The surface this minibinder covers on adenylate kinase mixes greasy patches of leucine, valine and methionine with many charged side chains, especially arginines. The binder meets it with three helices. All the structures and outcomes here come from computation, not measurement.

The target: MKKLLIMGPPGAGKGTQAKILAEKYSLIHLSTGDILRGEISKKTDTGQEAQSYMDAGNLVPDNVLLSMMESTLTELQNSGIILDGFPRTIPQAKGLNDIFEKLNSKINHVLNIHVEESKLIKRLIERAQNSGRKDDTEEVIIKRQKVYTELTAPLINFYKNEIIQIDGDGTIDQVTQRILEYI

The starting binder, and first running best: NESLFLFLFFFFRLQYNLDFDQFLELYDFAKENRAEIDKAKSDEDFTRRFLKIAFKFLYQLWESE

The predicted pose of the binder on its target:
């Protein structure tokens, strides 16, 4: 069963590709937000713990997020999965590897969708302007891309033996075909 | 602190998988509530105030979906 991670900057089409791959290979699409939402709505012990942090104005600690992730991945251990938006940090990546090791499994591929930064920023600015947003949004978009690059570089190195670089330029179908050549 | 505001805003978007349109909606929501955030007396208090606003947005987003 395939265990995939998908990475990419905002606007690169990461979510679209994750959904396409999930459908094609019968993978369960997992995101941090969806897991958190589900645990809170089900009123699990870890969901209630996470909610108390959120209500107090605190980030949910990595150990709580990893506990939720371990519970979910254990339940789904006989399924193919694609993880979207997790891990975000080296401690999260290490914790995730520990979880898969406990399950006698491993991450098969890390799909890193990339687009030239100037093209990506231009696309995002145009989308914001077409929705009627003000010029101050441009500075936010540029700063966002810079922070994304800085946070992602350590993860790319951490996963150097699993990573597959995917050119995200082109149509949805073109990018999908590039991914399918490797998996 | 504008620098801290933008960092927290961007970090929150990444952590909770907001798409681009949701990201911009959060930005508008946080700006509407900026006066409450600016009452903060420390970076820790600023972060707490910001995150309360951001999680409020997230709950509203989850309800609308």

Mutations are always in the binder, and three-letter residue names refer to the target unless marked as the binder's.

Is it worth changing tyrosine 16 to tryptophan and tyrosine 27 to threonine, where the old rings rest on Leu36 and Val140, respectively? Probably not: predicted binding falls sharply. The mutant cannot be placed reliably on the target, so there are no contacts to explain the loss or divide the blame.

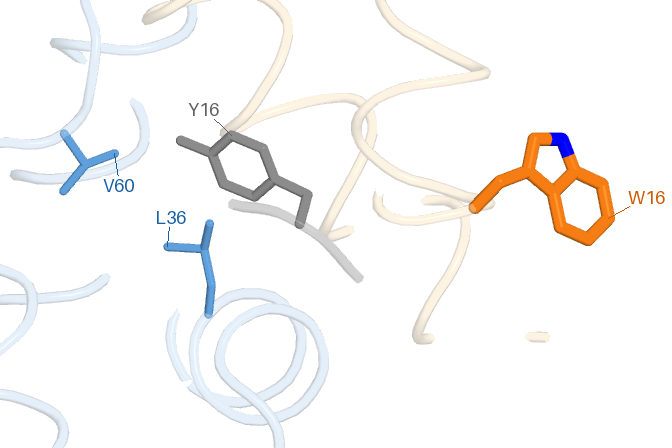
Tyrosine 16 to tryptophan, laid onto the earlier pose near Leu36 and Val60, with the old side chain gray, the new one orange and target residues blue. Throughout, dashed lines are the polar contacts of just the one model drawn; only those that persist from model to model count as bonds in the text.

Should we prioritize glutamine 15 to threonine with glutamate 25 to tryptophan? The glutamine grazes Thr32, Leu65, Arg88 and Gln92, and the glutamate hardly reaches Arg133. There is no particular reason to, as predicted binding is about the same. Threonine settles against Thr32 and tryptophan stays peripheral, while the binder's Asp21 loses its salt bridge to Arg127, perhaps offsetting any gain.

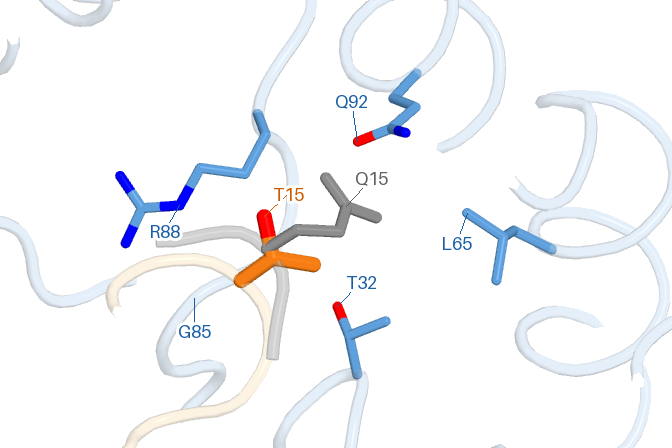
Glutamine 15 to threonine, among Thr32, Leu65, Arg88 and Gln92.

How is binding affected by arginine 13 to serine, at a first-helix position that lies against Pro10 and close to Arg144? Very positively, by prediction, and this becomes the running best. Serine only brushes Arg144, while the binder's Asn17 gains hydrogen bonds to Lys14 and Asp84. The likely benefit is relief from holding positive charges together, which may also let the neighboring loop seat better.

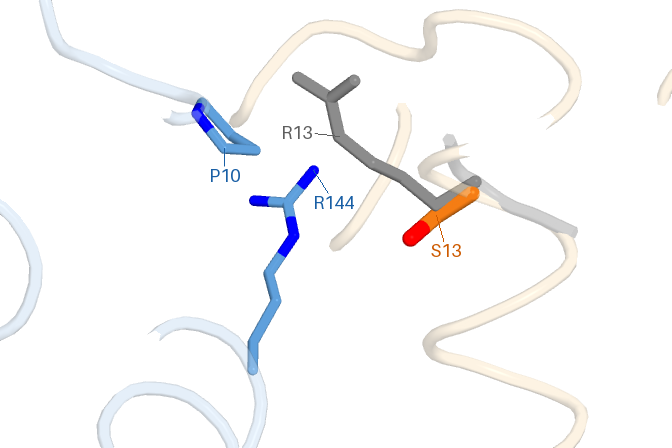
Arginine 13 to serine, beside Pro10 and Arg144.

Is arginine 48 to histidine worthwhile, where the third helix leans on Gly57? Not for binding; no real change is expected. Histidine hydrogen-bonds to Asn58 and the Gly57 backbone, but such bonds may only repay the cost of displacing water. The arginine stays.

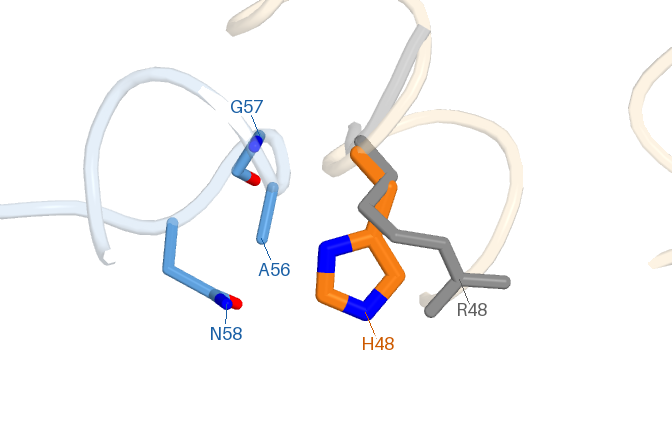
Arginine 48 to histidine, by Ala56, Gly57 and Asn58.

Does phenylalanine 10 to alanine with phenylalanine 55 to tyrosine deserve priority? The first ring lies across Val140, Lys143, Arg144 and Val147, and the second meets Met54. Yes: predicted binding rises, and both mutations join the running best. Alanine keeps those partners except Val140, which the binder's Leu6 now reaches. Tyrosine holds Met54 and adds a hydrogen bond to the Asn58 backbone. A closer fit between helices, the new bond, or both could be responsible.

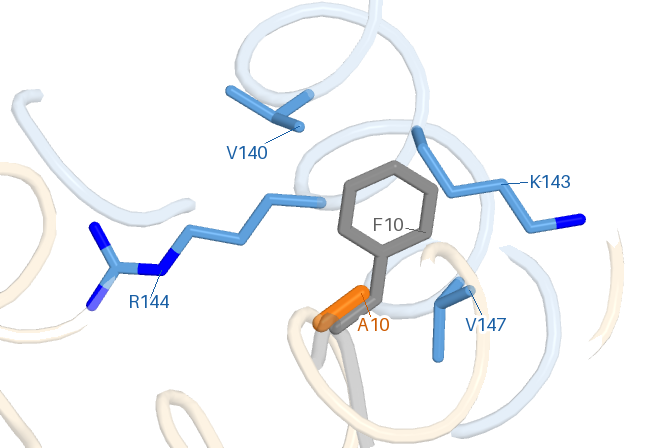
Phenylalanine 10 to alanine, against Val140, Lys143, Arg144 and Val147.

What do serine 3 to glutamate and glutamate 65 to glutamine do to binding? The serine has no steady partner, and the glutamate forms a salt bridge with Arg37. Very little, the prediction says, and neither is kept. A salt bridge to Lys143 appears at position 3 as the one to Arg37 becomes a hydrogen bond. Both sit at the chain's ends, where mobility may blunt their effect.

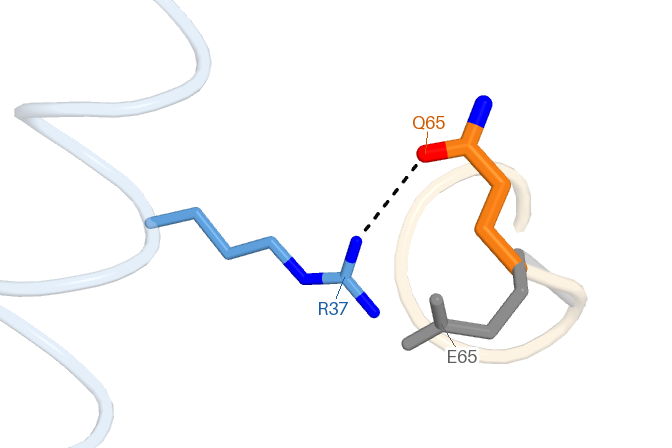
Glutamate 65 to glutamine, next to Arg37.

Is it worth trying glutamate 63 to glycine and glutamate 65 to tryptophan, when the former skims Arg37 and the latter pairs with its charge? Not for binding, which is expected to hold level, so the running best stands. Neither replacement makes steady contact, suggesting that the terminal salt bridge is dispensable.

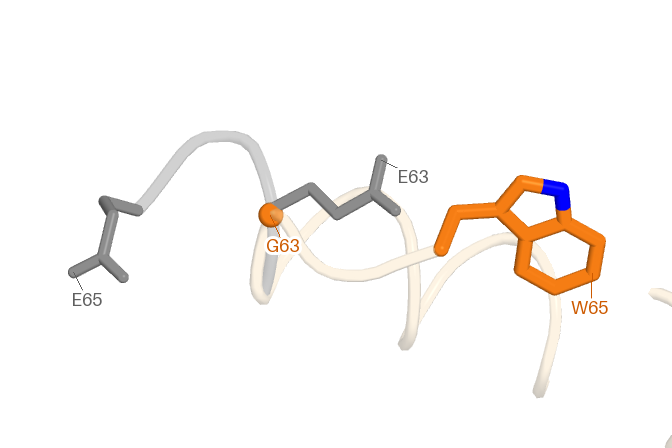
Glutamate 65 to tryptophan and glutamate 63 to glycine, with the old binder laid onto the new pose and no target residue close enough to draw.

Should serine 3 to glutamate move up the queue by itself, given that the serine holds on to nothing? Not especially: computed binding is essentially unchanged, and serine remains. The salt bridge to Lys143 forms again, but apparently adds little at the tip of the helix.

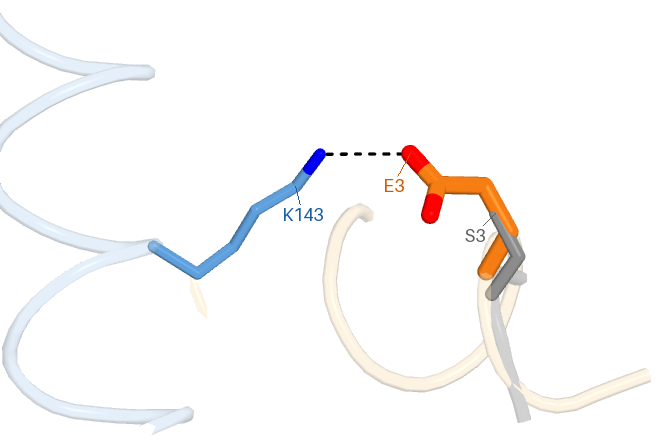
Serine 3 to glutamate, near Lys143.

How does binding respond to leucine 24 to glutamate and tryptophan 62 to glutamate? The leucine touches Arg133 and Thr137, while the tryptophan spreads over Leu36, Arg37, Ile40 and Met54 and makes a backbone hydrogen bond to Arg37. Very negatively, in the prediction, so both are dropped. Position 24 gains a salt bridge to Arg133, but position 62 retains only its packing against Arg37. The binder's Tyr59 and Glu65 also lose their polar links to Asp55 and Arg37. Uncovering a greasy patch is a plausible cause, though neither mutation is tested alone.

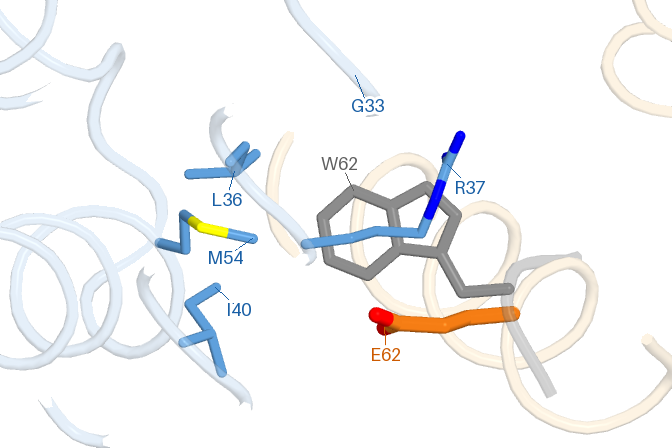
Tryptophan 62 to glutamate, with Leu36, Arg37, Ile40 and Met54.

Would phenylalanine 20 to glutamate pay off, replacing a second-helix ring nestled among Leu124, Arg127, Ala128 and Ile141? Not in binding, where no shift is expected, and the ring stays. Glutamate still meets Leu124 and Arg127, and the nearby positive charge may compensate for lost packing.

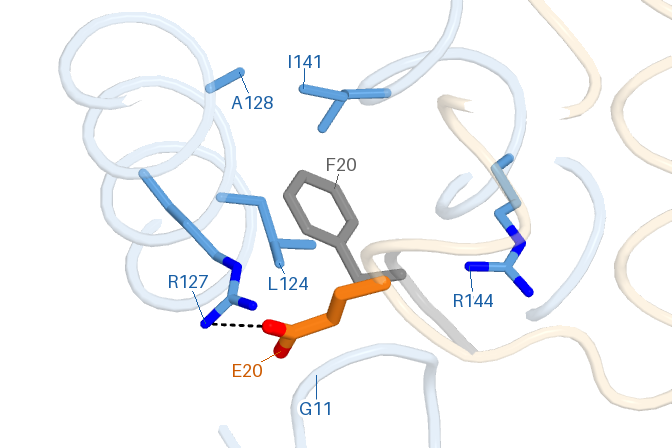
Phenylalanine 20 to glutamate, among Leu124, Arg127, Ala128 and Ile141.

Should we favor asparagine 17 to aspartate with tyrosine 27 to lysine? The loop asparagine hydrogen-bonds to Lys14, Asp84 and Arg88, and the tyrosine covers Thr137 and Val140. Predicted binding is about equal, so there is no reason to switch. Aspartate forms salt bridges with Lys14 and Arg88, but repulsion from Asp84 may cancel the benefit. Lysine preserves the tyrosine's contacts and pairs with Asp136.

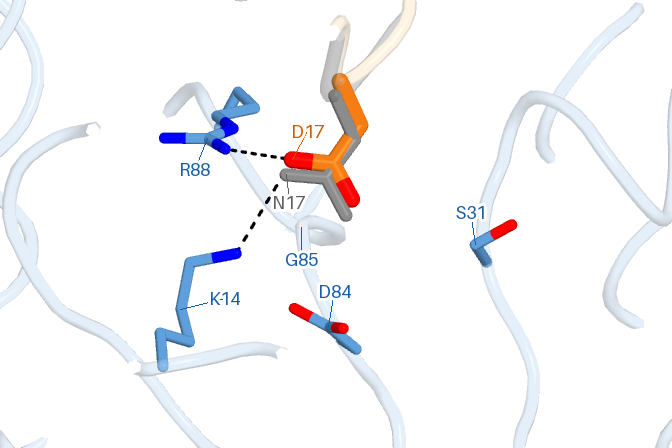
Asparagine 17 to aspartate, surrounded by Lys14, Asp84 and Arg88.

How is binding affected by phenylalanine 23 to glutamate and tyrosine 59 to isoleucine? The phenylalanine sits on Val140, Ile141 and Arg144; the tyrosine touches Met54 and hydrogen-bonds to Asp55. Hardly at all, as modelled, and neither is adopted. Glutamate trades its greasy partners for a salt bridge to Arg144, while isoleucine keeps Met54 but loses Asp55. The gains and losses may balance.

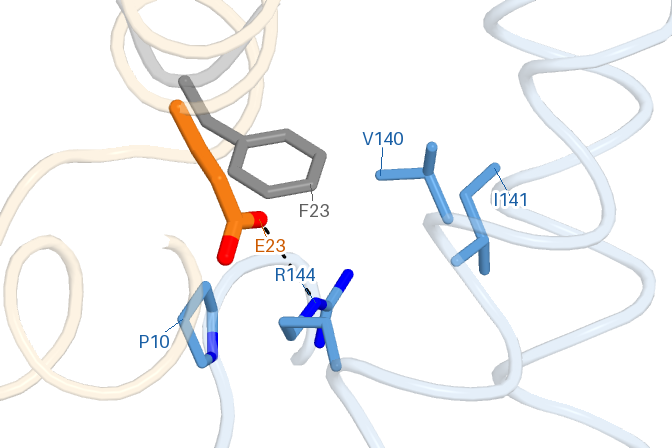
Phenylalanine 23 to glutamate, near Val140, Ile141 and Arg144.

Is phenylalanine 9 to valine with glutamate 65 to glutamine worth making, where the ring rests on Val140 and the acid pairs with Arg37? Probably, yes. A gain in binding is predicted, and this becomes the running best. Valine still meets Val140, and glutamine hydrogen-bonds to Arg37. Since that glutamine made no evident difference earlier, a better fit at position 9 is a reasonable guess, but valine is never tested alone and the contacts reveal little.

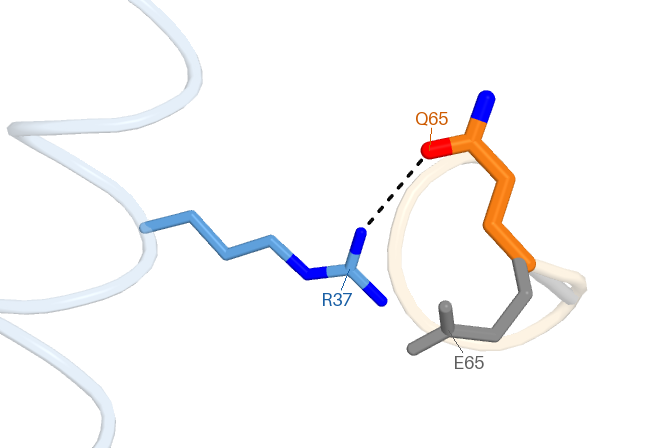
Glutamate 65 to glutamine, shown with Arg37.

Should we prioritize alanine 10 to tyrosine, where a methyl group tucks against Lys143, Arg144 and Val147? No: predicted binding falls, and alanine stays. The ring adds contact with Val140, but the binder's Leu6 loses Glu139 and Val140, and its Phe7 loses Lys143. Bulk here seems to prop the helices apart.

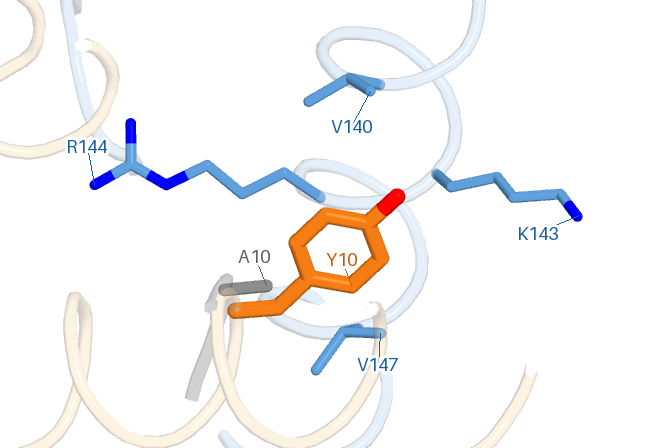
Alanine 10 to tyrosine, facing Val140, Lys143, Arg144 and Val147.

What happens to binding with leucine 6 to glycine and alanine 10 to isoleucine? The leucine lies on Glu139 and Val140, the alanine on Lys143, Arg144 and Val147. It is predicted to weaken, so neither is kept. Isoleucine retains alanine's partners, but glycine makes no lasting contact and other first-helix contacts slip. Lost packing, a floppier helix or crowding at position 10 could each contribute.

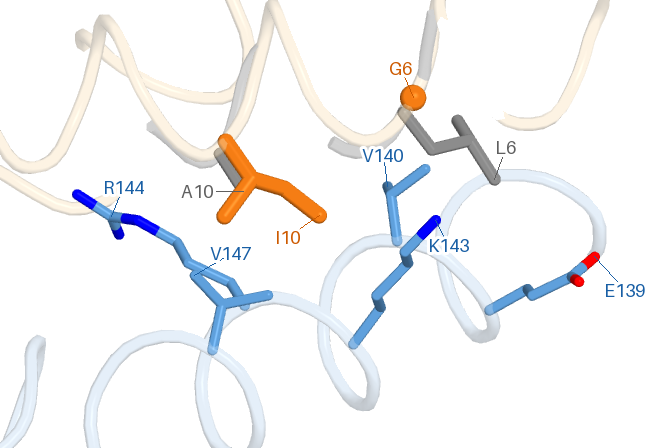
Alanine 10 to isoleucine and leucine 6 to glycine, along Glu139, Val140, Lys143, Arg144 and Val147.

The overall best carries phenylalanine 9 to valine, phenylalanine 10 to alanine, arginine 13 to serine, phenylalanine 55 to tyrosine and glutamate 65 to glutamine. Its interface is modelled with confidence, and its predicted binding is far better than the start's.

Its sequence: NESLFLFLVAFFSLQYNLDFDQFLELYDFAKENRAEIDKAKSDEDFTRRFLKIAYKFLYQLWESQ

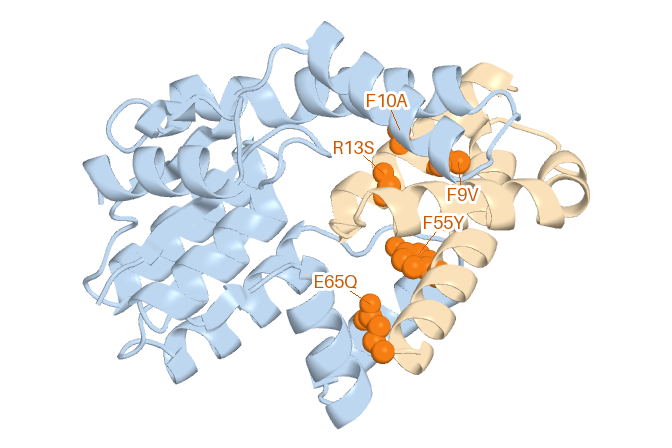
The final complex, with the target pale blue, the binder pale orange and side chains that differ from the start as orange spheres.

Against this target, the predictions favor compact side chains where the binder's first helix meets the stretch from Val140 to Val147. The clearest cases are an uncharged serine at 13 and alanine at 10, accompanied by valine at 9 and leucine at 6. In the best design, the binder's Asn17 supplies hydrogen bonds among Lys14, Asp84 and Arg88, while its aromatic Tyr55 and Trp62 cover Met54 and the patch around Leu36 and Ile40.

The predictions argue against arginine at 13 and bulk at 10. Paired mutations also suggest caution about putting acids at 24 and 62, or replacing the tyrosines at 16 and 27 together. Extra salt bridges bring no clear predicted gain, so close fit and freedom from charge repulsion look like the better priorities.